A binder for this site has to cover a mixed surface: exposed aromatic and aliphatic side chains, acidic and basic residues beside them, and a glycine-rich tail that offers mostly backbone. It must bury the greasy parts without leaving nearby charges unpartnered. The target is a bacterial molybdopterin synthase sulfur carrier subunit, and the binder is an antibody Fv. The structures and binding effects described here are all computed, and however reasonable they look, none has been measured.

Target sequence: MTVKVRFFAVLRERTGVSSTVLTFEGSPSVHEAWQLLQQQYPVLGPFSECVTFAVNREYVNQHHRLHDGDELALIPPVSGGCDREVQ

Starting Fv: VH: EVQLQQSGAELVKPGASVKISCKASGYTSIFIYDNWVKQSRGKSLEWIGYINPSLGKTNYNQRFKGKATLTVDKSSSTAYIQLNSLTSEDSAVYYCARIVIEESTGMAYWGQGTSVTVSS VL: DIVMTQTTSSLSASLGDRVTISCRASQDVSDLVNWYQQKPDGTVKLLLYYTSTLQSGVPSRFSGSGSGTDYSLTISNLEPEDIATYYCQQSKYSPFTFGGGTKLEIK

Here is the predicted structure of the unmutated complex.
Amino acid sequence: MTVKVRFFAVLRERTGVSSTVLTFEGSPSVHEAWQLLQQQYPVLGPFSECVTFAVNREYVNQHHRLHDGDELALIPPVSGGCDREVQ
Amino acid sequence: EVQLQQSGAELVKPGASVKISCKASGYTSIFIYDNWVKQSRGKSLEWIGYINPSLGKTNYNQRFKGKATLTVDKSSSTAYIQLNSLTSEDSAVYYCARIVIEESTGMAYWGQGTSVTVSS
Amino acid sequence: DIVMTQTTSSLSASLGDRVTISCRASQDVSDLVNWYQQKPDGTVKLLLYYTSTLQSGVPSRFSGSGSGTDYSLTISNLEPEDIATYYCQQSKYSPFTFGGGTKLEIK
């Protein structure tokens, strides 16, 4: 199965690409795809706790199962960042 | 290409409420944050809050809780701010501003501003 | 609240000059700083986000730098259309506060 991955805004800048393709056997979770992406693009590591996910233009959590032809969007933080301070 | 069109100027009495609209055209995305910003005459910009209707997420500047309520009508691509219990301190220009996260993490699109004047 | 301080409220410079506008945060904001231009007619435009990332359609004579608490906007080769007020904004901690602004005039 294949999943198209989209990098938005600062993630696009840091990876140097707007998209990539992942190939899996079986039906991976978003979490599993995210782990693989961080291995392929170590520059994503600092965002590991604050990236939001969408599949086929719908927000999902990390447990969401991916299917062949899905589009996974990686959405960087717009506010709060990865280490939000209590106010 | 995104354009934000705000409703017209408001002249109101103290204690009244107003509701300002901000209609988006030209681009539709679920990856948006619609922000509102206040600017009193001759003063700096002041962030009021944002709404992301797809996440069901709002975030308010604590100074505006109880004063401002942010809503969105998805079917008309229109965001709203309601300002309650108006005083002369609320006289300002109110801007809507949109983050389209596919493009940037800053407020890339701004409405023209809506002047609110509170006078007796 | 995070205070964003632009100590220079007004700046006068000549066409072709290079100017730097400073912005200091009251605590570390981890490069989550945006810069905006407000023209005299009230029109607002995003120049930079995430400290140094240039917004699409913004001329390359605008650049940003900084880290931690200290951030700056640099405008090289000033042009007449650069007459505006420039605001920094942090977006790490709610409320996402703006600086007081720096009004740029060209002699």

Antibody residues carry H: or L: for the heavy or light chain and are numbered sequentially along each; target residues have no prefix. At the outset, the heavy chain covers F8, A54, Y59, I75, P76 and V78, while the light chain meets V10 and E13 on a helix and S79 and G80 in the tail. Each candidate is made from, and compared with, the best design so far, called the parent sequence.

The first candidate, L:T53R+L:K92R, comes out ahead in the prediction. In CDR-L2, the threonine's hydrogen bond to E13 becomes an arginine salt bridge, a natural match for an exposed glutamate. In CDR-L3, L:R92 gives up the lysine's backbone hydrogen bond to G80 and only grazes the tail. The pose also shifts, bringing H:I101 into a backbone hydrogen bond with A9. The salt bridge is a plausible source of the gain, but the mutations cannot be separated, and both enter the parent sequence.

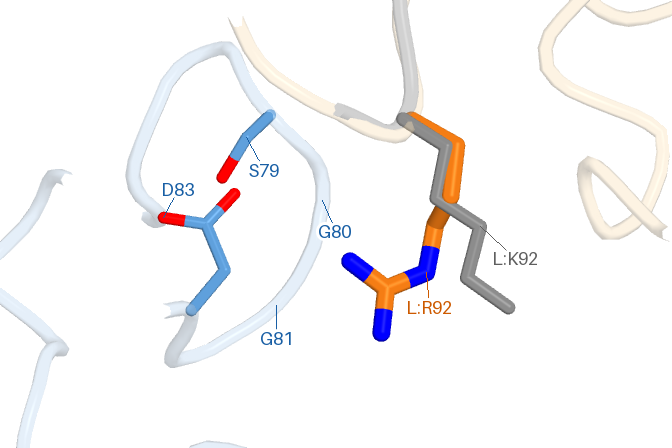
L:K92R near S79, G80, G81 and D83, with the old binder laid onto the new pose, the old side chain gray, the new one orange and target residues blue. Only one of the repeated predictions is pictured each time, with dashes for its possible hydrogen bonds; a bond that most other predictions lack is treated as absent in the text.

With H:L55I+L:L32F, the prediction falls behind. The isoleucine in CDR-H2 still rests on Y59, and the phenylalanine in CDR-L1 keeps V10 while reaching G80. H:E102 gains a salt bridge to R6, but the H:I101 bond to A9 disappears. Altered side-chain shapes may disturb the seating of CDR-H3, and the pair is dropped.

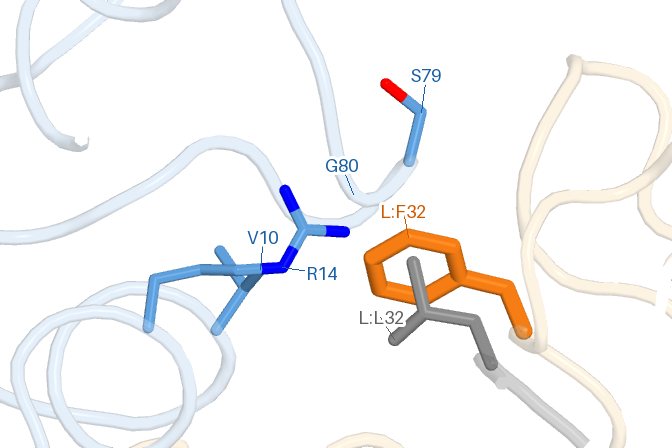
L:L32F beside V10, R14, S79 and G80.

L:L32F+L:R53S comes out behind the parent sequence. Serine holds E13 by a hydrogen bond in place of the salt bridge, and in a shifted pose L:F32 leaves V10 for F47. The A9 backbone bond is lost again. Both candidates carrying L:F32 trail, which casts suspicion on the larger ring, though weaker pairing with E13 could also matter here.

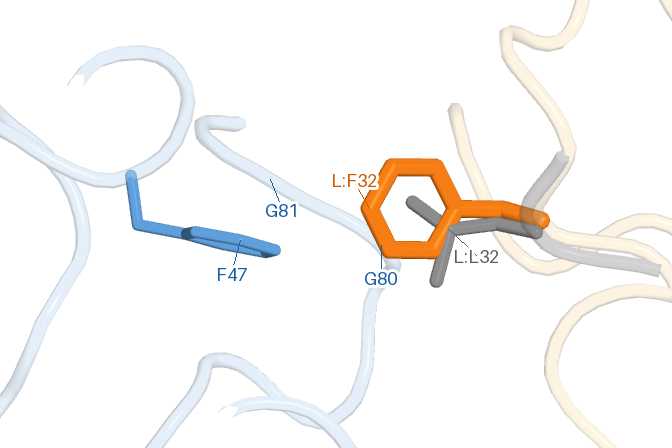
L:L32F with F47, G80 and G81, the old binder laid onto the new pose.

The single mutation H:I101D lands far behind in the prediction. This CDR-H3 isoleucine lies against F8 and I75, its backbone bonded to A9; with aspartate, no reliable pose emerges. The likely reason is that a carboxylate would have to shed its water against a nonpolar patch that offers little in return.

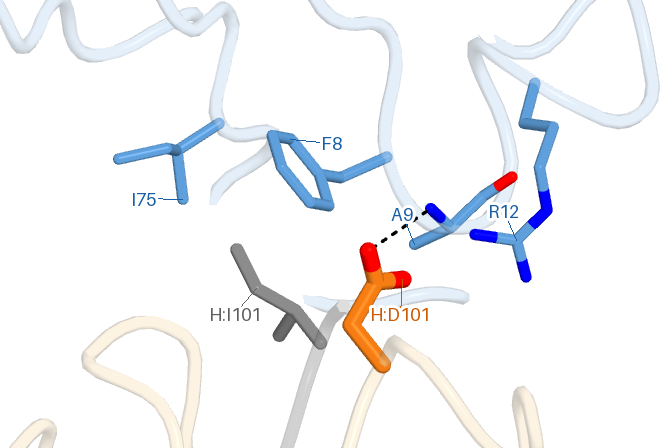
H:I101D with F8, A9, R12 and I75.

The prediction puts H:S54R+L:S30D+L:S94D ahead. The CDR-H2 arginine keeps the serine's contact with Y59 and is long enough to add a salt bridge to E58. L:D30 merely brushes R14, as its predecessor does, and L:D94 loses a faint contact with D83 without finding a steady partner. L:L32 now also touches G80. The new charge pair is the most visible improvement, although no mutation is tested alone. All three are carried forward.

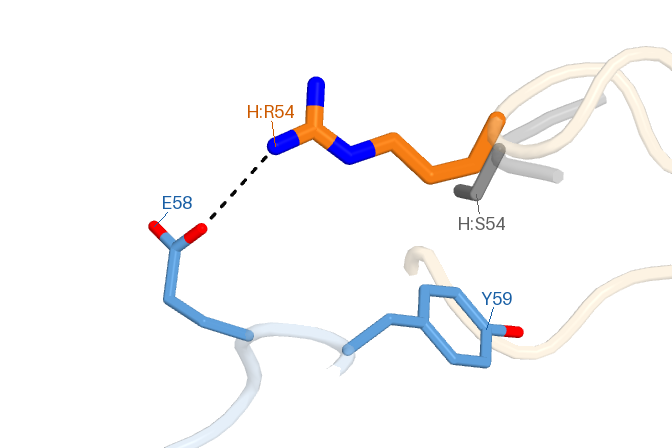
H:S54R beside E58 and Y59.

H:F31I comes out far behind. In CDR-H1, the phenylalanine spans F8, A54, R57, Y59 and I75, whereas isoleucine reaches only F8 and I75. The loss spreads, with H:I30 leaving Y59 and H:I101 losing both I75 and its bond to A9. Hydrophobicity alone seems insufficient here; the broad, flat ring probably fills the space and steadies its neighbours.

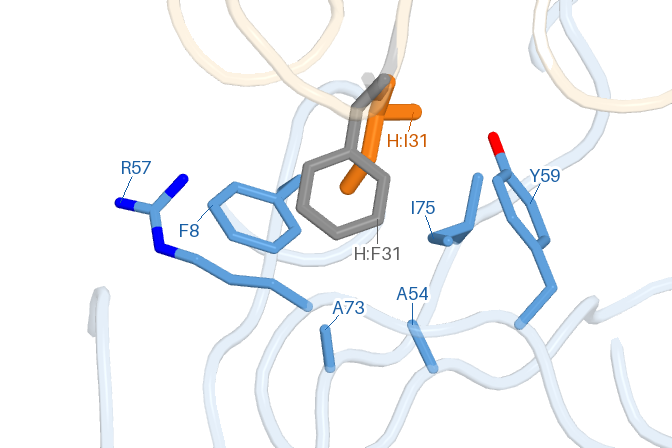
H:F31I among F8, A54, R57, Y59, A73 and I75.

Next, H:E103N moves ahead in the prediction and becomes the parent sequence. This CDR-H3 position makes a backbone hydrogen bond to R12 with either side chain, and elsewhere L:S91 recovers a backbone bond with G80. The local contacts do not explain why a neutral amide is preferred to the acid.

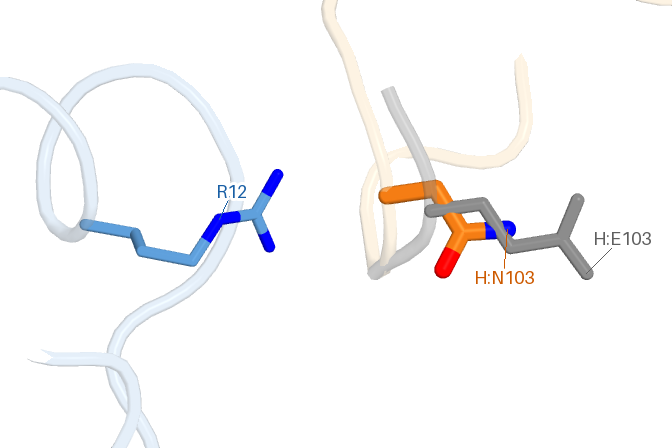
H:E103N next to R12.

For H:Y33R+H:E102Y, the predicted result is far behind. H:R33 still lies on V78, but brings a charge to a nonpolar contact. In CDR-H3, H:E102 forms salt bridges with R6 and R57; tyrosine retains its F8 packing and R12 backbone bond but offers only a hydrogen bond to R6. H:F31 also loses A54, R57 and Y59. Either mutation could be responsible, and new contacts from H:I30 and H:Y50 do not compensate.

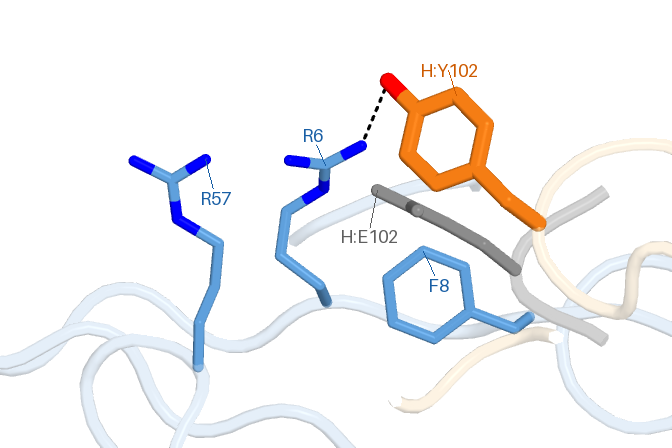
H:E102Y with R6, F8 and R57.

H:L55P+L:F96W finishes far behind in the prediction. Proline has no steady contact where leucine lies on Y59, and it may also constrain the CDR-H2 backbone. The CDR-L3 tryptophan touches V78 and S79 just as phenylalanine does, so its bulk brings no new partner, while H:I101 trades P76 for F8. Uncovering Y59 is the more obvious cost, though crowding at the tail remains possible.

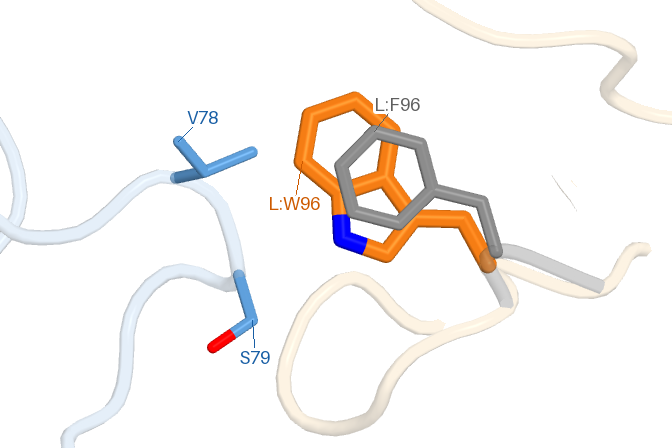
L:F96W against V78 and S79.

The candidate H:S104R+L:R92K comes out behind. Position H:104 in CDR-H3 hardly engages the target as serine or arginine. In the current parent sequence, however, L:R92 lies against G81 and forms a salt bridge with D83, while lysine makes only a backbone bond to G81. The charge is unchanged, so arginine's reach and broad guanidinium group may be what matters, unless the added charge at H:104 is itself the liability.

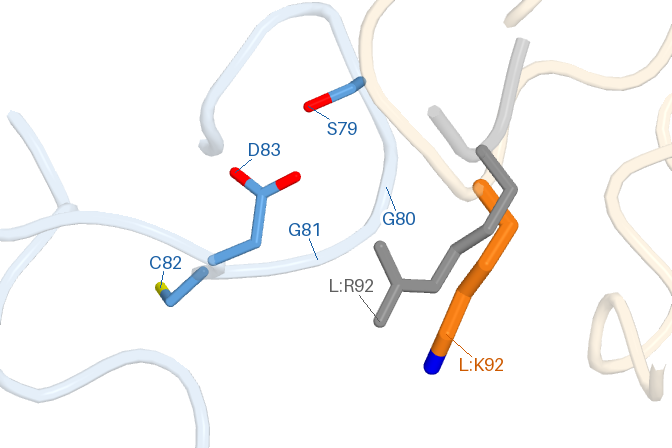
L:R92K along S79, G80, G81, C82 and D83.

On its own, H:E102Y ends up far behind in the prediction. The F8 packing and R12 backbone bond survive, but both salt bridges go, and a backbone link from L:S91 to G80 gives way to one from L:R92 to S79. This mutation can therefore cause a large setback without H:Y33R. The arginine pair R6 and R57 apparently calls for a negative charge.

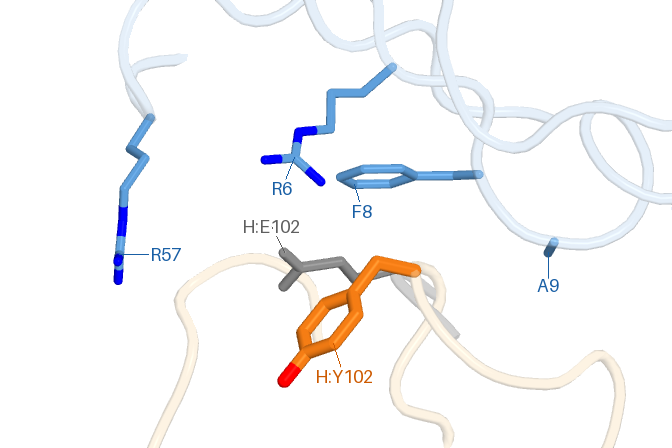
H:E102Y near R6, F8, A9 and R57.

H:I101M leaves the design behind the parent sequence. Methionine keeps I75 and P76, adds F8 and V78, and makes the backbone bond to A9, yet neighbouring H:E102 loses its salt bridge to R57. Touching more of the target is no guarantee of predicted strength. A nonpolar chain is tolerated much better than aspartate, but compact, branched isoleucine may position the loop best.

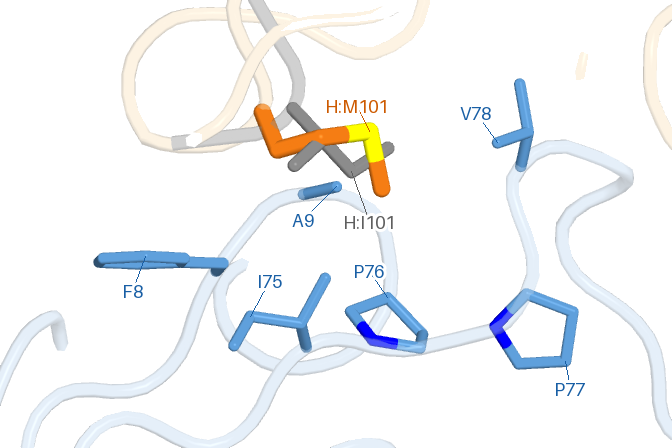
H:I101M among F8, A9, I75, P76, P77 and V78.

With H:R54L+H:S104V+L:Y50W, the design drops far behind in the prediction. H:L54 still contacts Y59, and H:V104 remains peripheral. In CDR-L2, tryptophan packs against V10 and E13 but loses the tyrosine's hydrogen bond to R14. L:L32 loses V10 and L:R53 its packing on E13, suggesting that the larger ring displaces them. L:D30 gains a salt bridge to R14 to no net benefit. Removing the positive charge near E58 may also contribute.

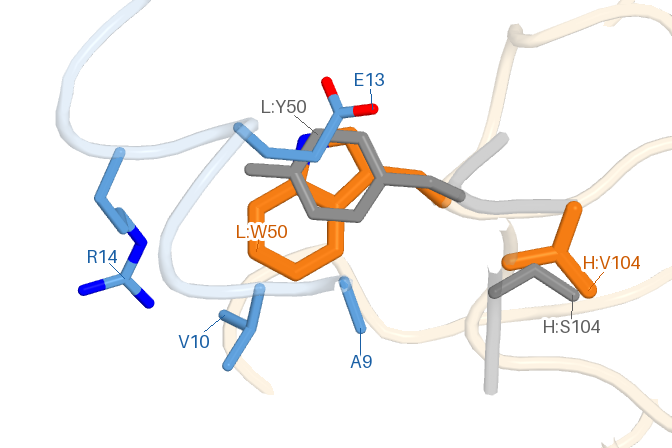
L:Y50W and H:S104V with A9, V10, E13 and R14.

H:Y27D+H:T105R comes out far behind. In the parent sequence, H:Y27 in CDR-H1 only skims R57, and H:T105 in CDR-H3 only skims A9 and V78, yet the candidate has no dependable pose. Such light contacts do not account for the loss. The original residues may support their loops, or arginine may fit poorly beside the nonpolar patch.

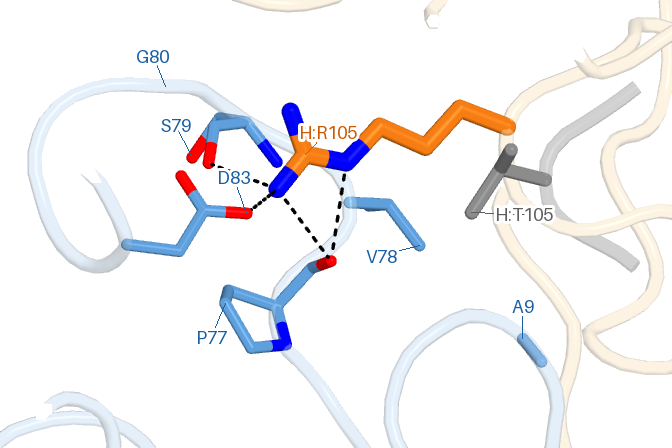
H:T105R near A9, P77, V78, S79, G80 and D83.

The prediction places H:I30M+H:E102W far behind. The CDR-H1 methionine contacts R57 instead of Y59. Tryptophan packs on F8 and R57 and keeps the R12 backbone bond, but forms no salt bridges, and H:F31 loses F8. Although H:I30M may share the cost, the result agrees with the tyrosine candidates: a ring appears to be a poor substitute for this carboxylate.

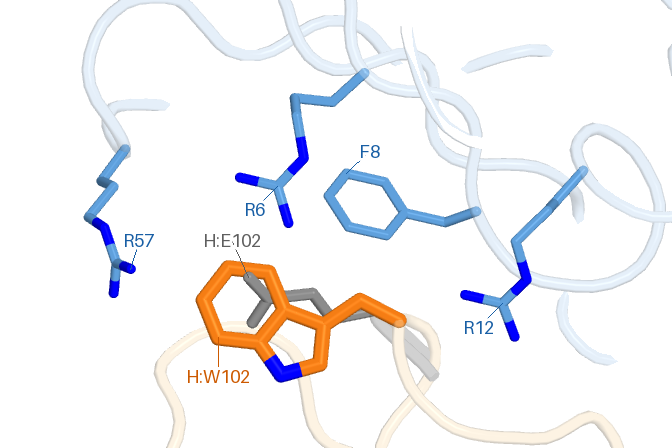
H:E102W with R6, F8, R12 and R57.

H:F31V+H:I101L falls far behind in the prediction, with no trustworthy pose. In the parent sequence, these residues meet at I75 and together cover the surface from Y59 to P76. Valine is smaller even than the isoleucine tried at H:31, and leucine moves the branch point at H:101. Losing the ring could be enough, so leucine's own effect remains unknown.

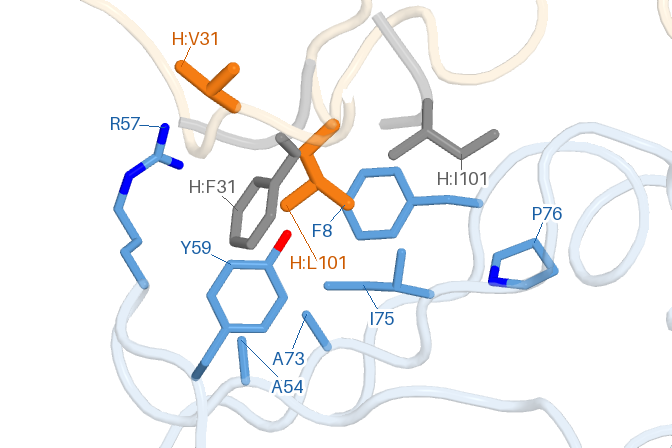
H:I101L and H:F31V with F8, A54, R57, Y59, A73, I75 and P76.

The best design overall is the candidate that introduced H:E103N, which also carries H:S54R, L:S30D, L:T53R, L:K92R and L:S94D. It comes out far ahead of the starting Fv in the prediction, with a confidently modelled interface. In that model H:R54 packs on Y59 without its earlier salt bridge to E58, so that pairing is uncertain.

Final Fv: VH: EVQLQQSGAELVKPGASVKISCKASGYTSIFIYDNWVKQSRGKSLEWIGYINPRLGKTNYNQRFKGKATLTVDKSSSTAYIQLNSLTSEDSAVYYCARIVIENSTGMAYWGQGTSVTVSS VL: DIVMTQTTSSLSASLGDRVTISCRASQDVDDLVNWYQQKPDGTVKLLLYYTSRLQSGVPSRFSGSGSGTDYSLTISNLEPEDIATYYCQQSRYDPFTFGGGTKLEIK

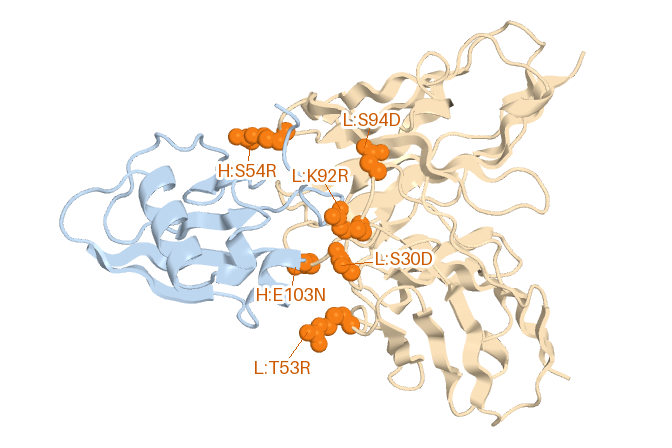
The final complex, with the target pale blue, the binder pale orange and side chains that differ from the start shown as orange spheres.

For this target, the predictions favor a closely fitted nonpolar centre bordered by matched charges. The clearest preferences are an aromatic ring at H:31 across F8, Y59 and I75, isoleucine at H:101 against A9, I75 and P76, and glutamate at H:102 for R6 and R57. Asparagine is preferred to glutamate at H:103. On evidence from combined mutations, they also favor arginines at L:53 for E13, L:92 for D83 and H:54 beside Y59, with H:L55 covering Y59 and L:Y50 bonded to R14. They argue against an acid at H:101, a smaller aliphatic residue at H:31, an aromatic at H:102 and, less certainly, added bulk at L:32, L:50 or L:96.